# Side-chain preferences of a nanobody against a Manduca sexta lipocalin-like protein

The starting design is a nanobody (VHH) modelled against strands and adjoining loops of a lipocalin/cytosolic fatty-acid binding domain-containing protein from Manduca sexta. All structures and binding effects described here are computed, not measured.

Target sequence: MAFLGKEYKLVKHENYDEFLKSLGLPNERVQEMLKNDETEKLVKNGDTYTFYYNSPSDKREVTFTPGLEFVEFVEEGEPIKSTYTIDGNTVHQVSSGSDRVANFTREYDGDNLVVTMTCDKWDGVARAYYKA

Starting nanobody: QVQLQESGGGLVQAGGSLRLSCAASGNIPKIKAVGWYRQAPGKERELVAGISSSGNTYYADSVKGRFTISRDNAKNTVYLQMNSLKPEDTAVYYCAVNPKRRTLSAGIIDYWGQGTQVTVSS

The predicted pose of the binder on its target:
């Protein structure tokens, strides 16, 4: 998988503010995330994968086994349940809190990454565009 | 290295209560995530409850309102208070620890306890 180990930098997003609000995040947190200059990288280690997410305000590592649900504790807010699956050059993520479910579809194509984001509490679609 | 010892299991009538304890050799306040899993015969281990180093808690839907996870930093111990027990709560309960991760997933738990049997009779 050619996308493994590549660092992808955020270039632009569409409707991301609406998506973040649909997650129920505090307005202050939404404003921080909208200003972040962020990167993400996915690394394989044996049967597990680690997603590295870096921004000026936040650094986060998420380790998963494809298809196995896990719980992640965050600094503020409720814990998040997530399942990641990998299908060729596409990584699917389903994440849920107490009353809403978000979906993230990462489509890798060479040096390009497009992330499509939806939430069951919102009728829209958001996208984030990354370049390696 | 972290070593875990569970206690407090046993036989109880439906509607009863038990309190499980998990004593750790490591520093519980600095351990990023601690959880209780259970495994009924013929089933996969499932996460029942978890607590982070910052005190945030998680409960599976099947136990919300009945079970409470807590920790005692002075005793380096994590507890699971189980109230209003049902026969379907019958399982071996395992303490699970990730010292460096805020995540709980059966496939990536760094340390497991030996387990303590909980049996709920109807």
């Amino acid at each position: 998988m050619a996308f493994l180990g590549k660092e992808y930098k955020l270039v632009k997003h569409e409707n991301y503010d609406e998506f973040l609000k649909s997650l129920g995040l505090p307005n202050e947190r939404v404003q921080e995330m909208l200003k972040n200059d962020e990167t993400e990288k996915l690394v394989k280690n044996g049967d597990t994968y680690t997603f590295y997410y870096n921004s000026p305000s936040d650094k986060r590592e998420v380790t998963f086994t494809p298809g196995l649900e896990f719980v992640e504790f965050v600094e503020e807010g409720e814990p998040i349940k997530s399942t990641y699956t990998i299908d060729g050059n596409t990584v699917h993520q389903v994440s849920s809190g107490s009353d809403r479910v978000a979906n993230f579809t990462r489509e890798y194509d060479g040096d390009n990454l497009v992330v499509t984001m939806t939430c069951d509490k919102w009728d829209g679609v958001a996208r984030a565009y990354y370049k390696a | 290295q972290v070593q875990l010892q569970e206690s407090g299991g046993g036989l109880v009538q439906a509607g009863g209560s038990l309190r499980l304890s998990c004593a750790a050799s490591g520093n519980i306040p600095k351990i990023k995530a601690v959880g209780w899993y259970r495994q009924a015969p013929g089933k996969e281990r499932e996460l029942v409850a978890g607590i982070s180093s910052s005190g945030n808690t998680y409960y599976a839907d099947s136990v919300k309102g009945r079970f409470t996870i807590s920790r005692d930093n002075a005793k380096n111990t994590v507890y699971l208070q189980m109230n209003s027990l049902k026969p379907e709560d019958t399982a071996v309960y395992y303490c699970a620890v990730n010292p460096k991760r805020r995540t709980l997933s059966a496939g990536i738990i760094d340390y497991w306890g030996q387990g303590t049997q909980v049996t709920v009779s109807s």

Numbering is sequential along each chain, not by an antibody scheme, and residues belong to the nanobody unless marked as the target's.

In CDR3, Arg102 and Leu104 form main-chain hydrogen bonds with target Phe73 and Val71, respectively, while Thr103 and Ser105 lie against target Phe70. Ala33 of CDR1 and Ser52 and Tyr58 of CDR2 gather around target Phe73. Each mutant is built from and compared with the reference, the best design up to that point.

## CDR2 and CDR3 along the target strand

The mutant p.Tyr58Leu/p.Thr103Tyr/p.Gly107Ala is predicted to weaken binding. In the reference, Tyr58 spans target Val71, Phe73, Pro79 and Lys81, Thr103 meets target Phe70 and Glu72, and Gly107 is peripheral. The mutant cannot be placed reliably, and no single mutation can be blamed.

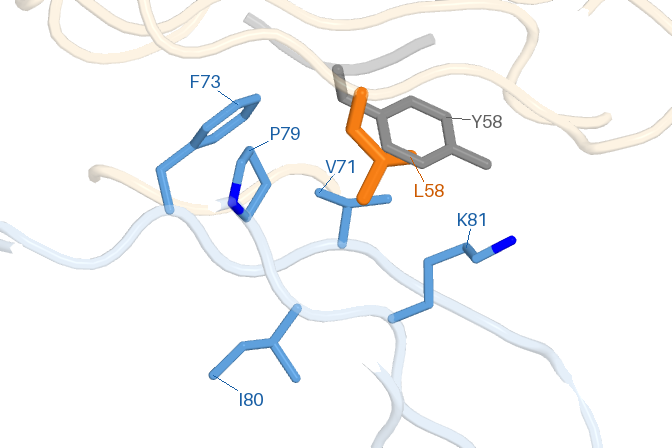
The mutation p.Tyr58Leu near target Val71, Phe73, Pro79 and Lys81, with the old side chain gray, the new one orange and target residues blue. Dashes in these pictures mark polar contacts in a single prediction; the text follows the consensus of the predictions, so the two can differ.

Computed binding goes down with p.Ser105Thr. Ser105 rests against target Phe70, and threonine adds a methyl group close to the backbone. Space there may be limited, although no dependable model of the mutant complex shows this.

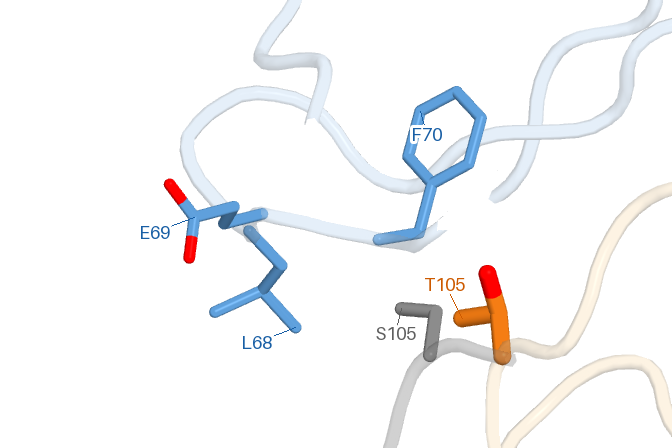
The mutation p.Ser105Thr beside target Leu68, Glu69 and Phe70.

The combination p.Thr57Leu/p.Arg101Trp/p.Leu104Asn is predicted to destabilize the complex. Thr57 and Arg101 only graze the target, whereas Leu104 lies against target Phe73. A polar amide plausibly suits that ring less than leucine does, but the binding geometry is uncertain and the mutations are not separated.

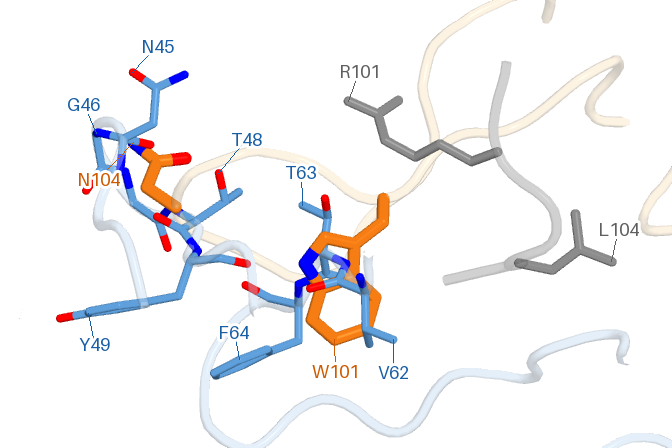
The mutations p.Leu104Asn/p.Arg101Trp laid onto the reference pose, with target Thr48, Tyr49, Thr63 and Phe64.

## Around target Phe73

The CDR1 mutation p.Ala33Val is predicted to strengthen binding, and this mutant becomes the reference. Both alanine and valine touch target Phe73. Valine's additional methyl groups probably cover the aromatic ring more fully, without bringing a polar group into the contact.

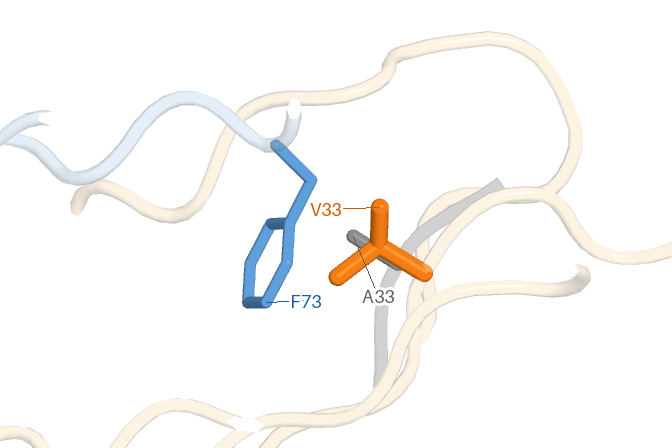
The mutation p.Ala33Val beside target Phe73.

Predicted affinity falls with p.Tyr58His. Histidine keeps tyrosine's contacts with target Val71, Phe73, Pro79 and Lys81, and Asn56 now also reaches target Pro79. The contacts therefore do not explain the decline.

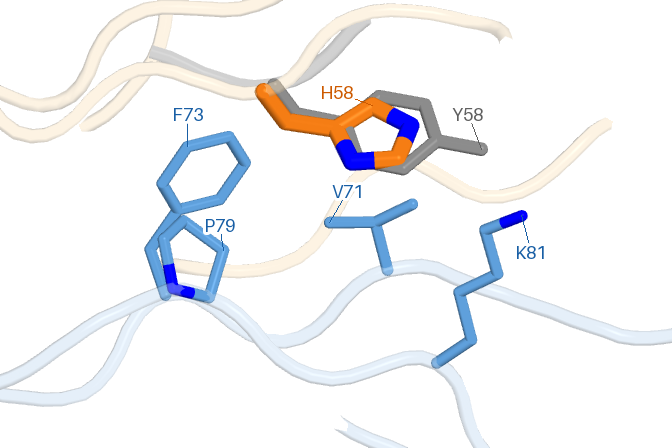
The mutation p.Tyr58His among target Val71, Phe73, Pro79 and Lys81.

At the same position, p.Tyr58Asp is predicted to be damaging. The ring that covers a largely nonpolar target patch is removed, and no convincing bound arrangement emerges. Shielding a carboxylate from water here may be costly, even with target Lys81 nearby.

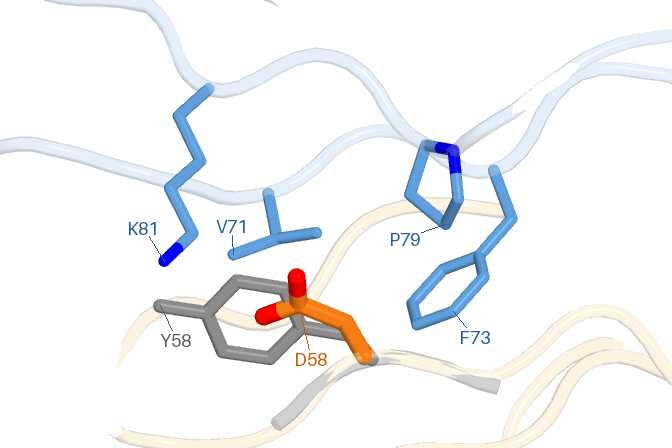
The mutation p.Tyr58Asp with target Val71, Phe73, Pro79 and Lys81.

In CDR3, p.Arg102Leu is predicted to weaken binding. Leucine preserves the main-chain hydrogen bond with target Phe73 and leans on that residue, but cannot form the salt bridge to target Glu75 that arginine makes in this reference. The added nonpolar contact apparently does not repay the lost charge pair.

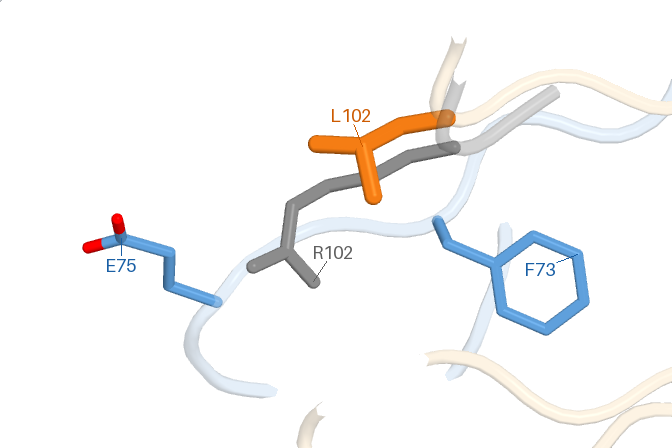
The mutation p.Arg102Leu near target Phe73 and Glu75.

With p.Val33Ile/p.Tyr58Trp/p.Ser105Ile, computed binding goes down sharply. Each mutation enlarges a side chain already touching the target: Val33 and Tyr58 at target Phe73, and Ser105 at target Phe70. Crowding is a reasonable inference, though the mutant's position on the target is unresolved.

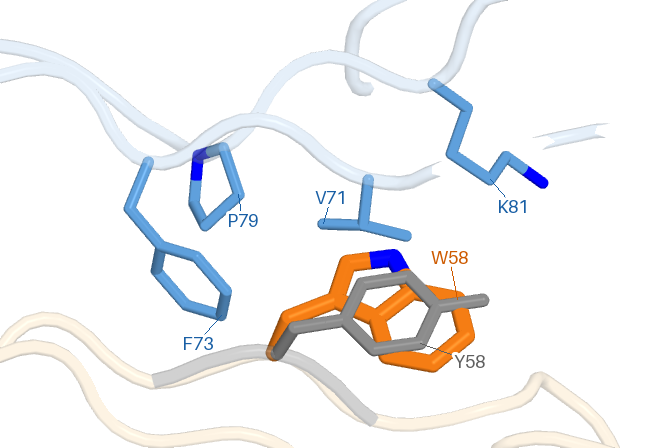
The mutation p.Tyr58Trp overlaid on the reference pose, with target Val71, Phe73, Pro79 and Lys81.

## CDR2 and the target loop around Pro79

The mutant p.Asn56Val/p.Tyr58Lys/p.Ile108Tyr is predicted to destabilize the complex severely. Valine cannot reproduce the hydrogen bond from Asn56 to the backbone of target Val74, lysine brings positive charge toward target Lys81, and tyrosine adds bulk where Ile108 meets target Thr63 and Phe64. Any of these could contribute, and there is no trustworthy structure to distinguish them.

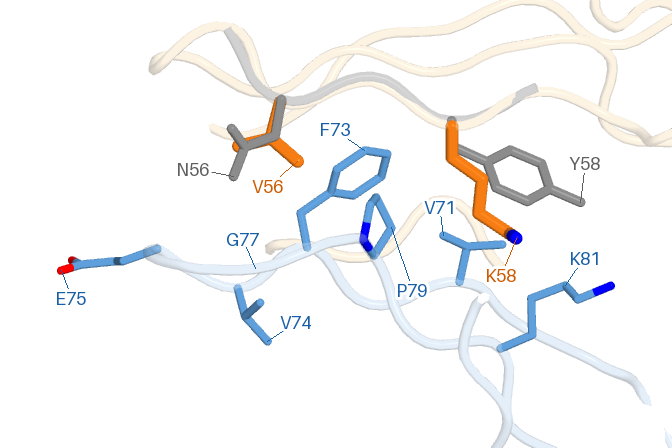
The mutations p.Asn56Val/p.Tyr58Lys laid onto the reference pose, with target Phe73, Val74, Pro79 and Lys81.

Predicted affinity falls for p.Ile51Tyr/p.Ser52Thr/p.Asn56Val. Position 51 stays marginal, and Thr52 touches target Phe73 as serine does. Val56 exchanges the hydrogen bond to target Val74 for nonpolar contact with target Phe73 and Pro79, while Thr103 loses target Glu72. The exchange may be unfavorable, but its effect is not isolated.

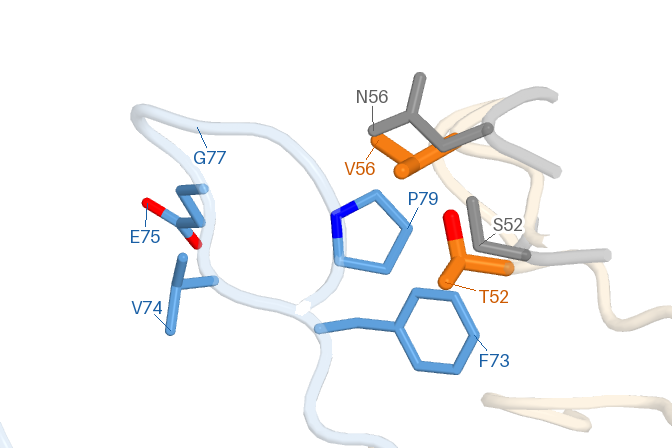
The mutations p.Asn56Val/p.Ser52Thr near target Phe73, Val74 and Pro79.

The mutation p.Tyr58Ser is predicted to stabilize the complex and joins Val33 in the reference. Serine retains target Phe73 and Pro79 but gives up target Val71 and Lys81. Tyr59 gains a backbone hydrogen bond to target Lys81, and framework Glu44 and Leu47 reach target Leu68 and Phe70, respectively. Meanwhile, Asn56 loses its bond to target Val74, and Thr103 leaves target Phe70 and Glu72. A small, uncharged residue may let the nanobody settle in a way that a ring or a carboxylate does not.

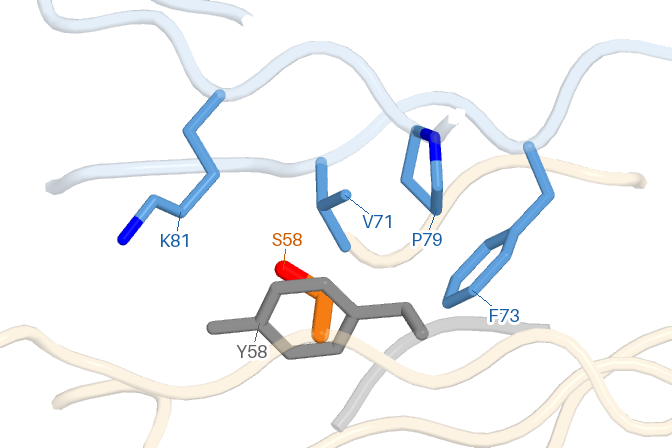
The mutation p.Tyr58Ser with target Val71, Phe73, Pro79 and Lys81.

## CDR3 and the flanking contacts

The combination p.Ser52Asp/p.Arg102Val/p.Leu104Ile is predicted to be highly damaging. It puts a charge beside target Phe73, removes the salt bridge to target Glu75, and introduces β-branched side chains where CDR3 pairs with the target backbone. The mutant has no well-defined placement, so these remain candidate causes.

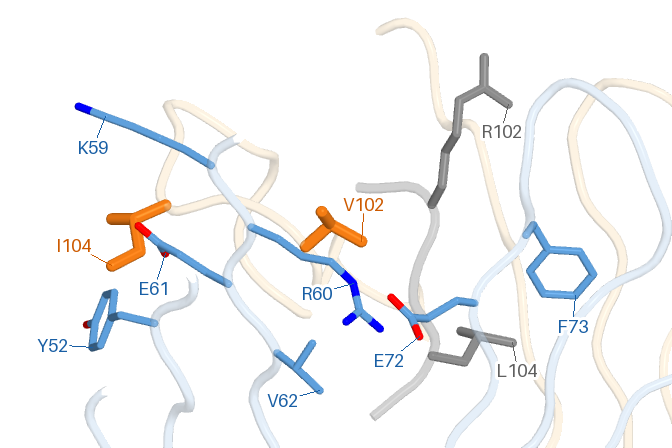
The mutations p.Arg102Val/p.Leu104Ile overlaid on the reference pose, with target Arg60, Glu61, Glu72 and Phe73.

Predicted affinity rises substantially with p.Pro99Thr/p.Ala106Val/p.Ile108Ala, and all three mutations are carried forward. Their direct contribution looks small: neither Thr99 nor Val106 holds a steady target contact, and Ala108 only brushes target Thr63, against which isoleucine rests. Elsewhere, Arg101 gains a salt bridge with target Glu61, and Leu47 leaves target Phe70. Together, the mutations may reshape CDR3 in favor of that charge pair.

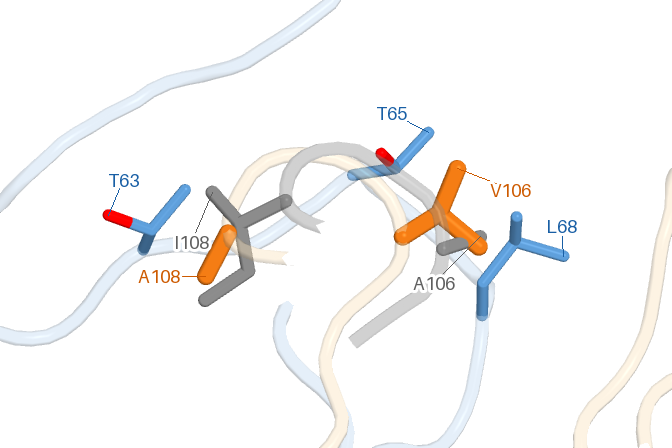
The mutations p.Ile108Ala/p.Ala106Val with target Thr63, Thr65 and Leu68.

The mutation p.Ser105Asn is predicted to weaken binding greatly. Like serine in this reference, asparagine bonds to the backbone of target Thr63 and touches target Phe70, yet the bridge between Arg101 and target Glu61 disappears. The larger side chain may displace the loop, consistent with the earlier threonine result.

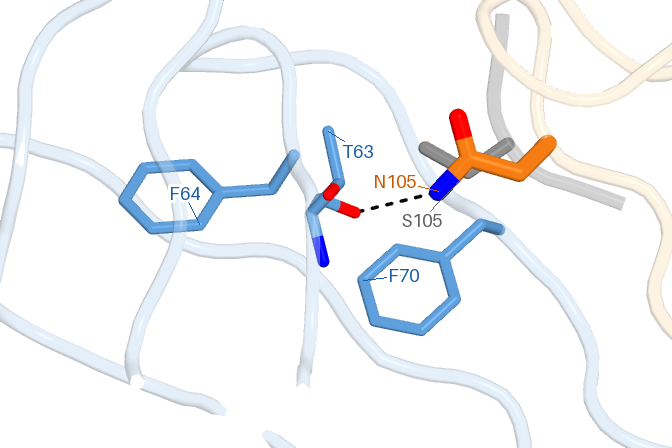
The mutation p.Ser105Asn beside target Thr63, Phe64 and Phe70.

Computed binding goes down steeply for p.Tyr59Phe/p.Arg102His/p.Leu104Tyr. The original residues make backbone hydrogen bonds with target Lys81, Phe73 and Val71, respectively. Such bonds can survive substitution, but rings at 102 and 104 may disturb the close fit they require. The mutant complex is too uncertain to confirm this.

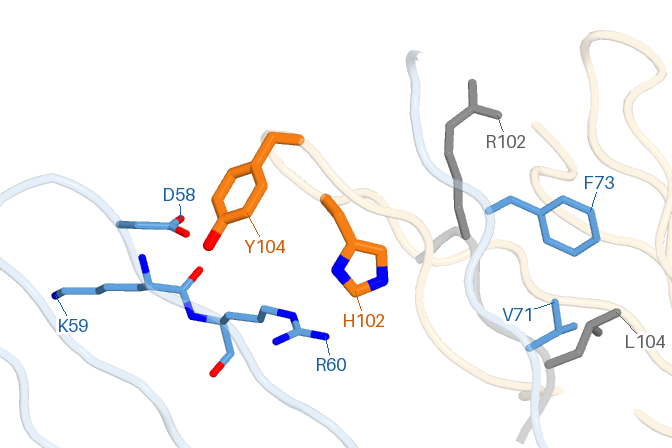
The mutations p.Leu104Tyr/p.Arg102His laid onto the reference pose, with target Lys59, Arg60, Val71 and Phe73.

The mutant p.Thr103Ser/p.Ser105Asn/p.Gly107Asn is predicted to destabilize the complex. Ser103 touches target Phe70 and Glu72 in place of threonine's hydrogen bond to the backbone of target Val71. Asn105 keeps serine's contacts, and Asn107 adds a hydrogen bond to target Thr65. However, Glu44 loses target Leu68, and target Lys81 loses both its bond with Tyr59 and a salt bridge with framework Asp61. These distant losses may outweigh the local gains.

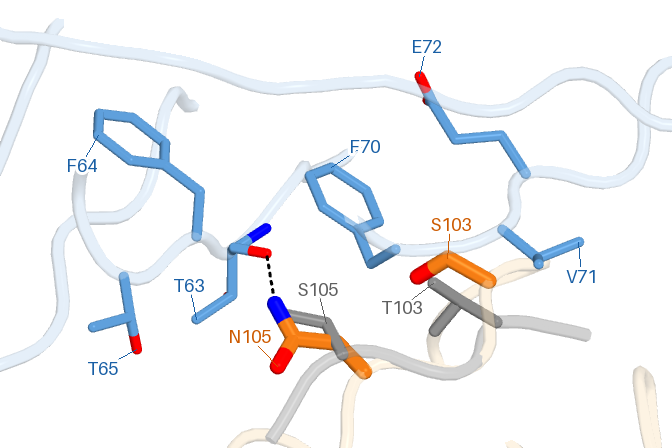
The mutations p.Ser105Asn/p.Thr103Ser near target Thr63, Phe70, Val71 and Glu72.

With p.Asn56Ile/p.Ser58Tyr/p.Asn98Asp, predicted affinity falls sharply. Ile56 extends from target Phe73 to Pro79, Tyr58 recovers its broad footprint, and Thr103 regains target Phe70 and Glu72, while position 98 still makes no steady contact. The links from Glu44 to target Leu68, and from Tyr59 and Asp61 to target Lys81, are lost. This largely reverses the changes seen with p.Tyr58Ser, although the other mutations may share responsibility.

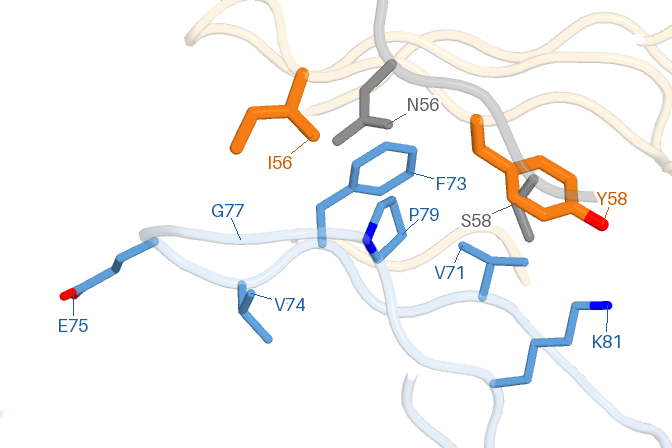
The mutations p.Ser58Tyr/p.Asn56Ile with target Val71, Phe73, Pro79 and Lys81.

## The interface as a whole

The best design carries p.Ala33Val/p.Tyr58Ser/p.Pro99Thr/p.Ala106Val/p.Ile108Ala. Its predicted binding is far stronger than that of the starting nanobody, and its interface is modelled with confidence.

Final nanobody: QVQLQESGGGLVQAGGSLRLSCAASGNIPKIKVVGWYRQAPGKERELVAGISSSGNTSYADSVKGRFTISRDNAKNTVYLQMNSLKPEDTAVYYCAVNTKRRTLSVGAIDYWGQGTQVTVSS

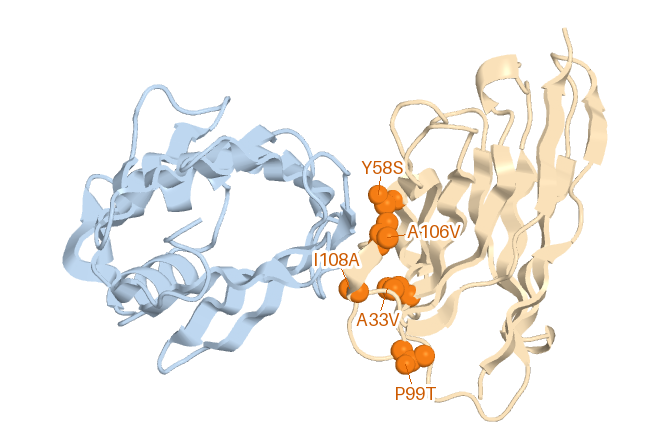
The final complex, with the target pale blue, the nanobody pale orange and side chains that differ from the start as orange spheres.

The predictions favor a binder that surrounds target Phe73 with modestly sized side chains, including valine at 33, serine at 52 and leucine at 104, while positions 102 and 104 pair with the target backbone. Serine is preferred at 58 over tyrosine, histidine or aspartate, and at 105 over threonine or asparagine. Arginine is preferred to leucine at 102.

Around this center, the models favor complementary charges, with Arg101 facing target Glu61 and Asp61 facing target Lys81, although Lys64 remains close to that same positive target residue. Thr99, Val106 and Ala108 are supported only as a set. The predictions argue against extra bulk at 105, rings or charge at 58, and local gains in contact that cost the flanking salt bridges and hydrogen bonds.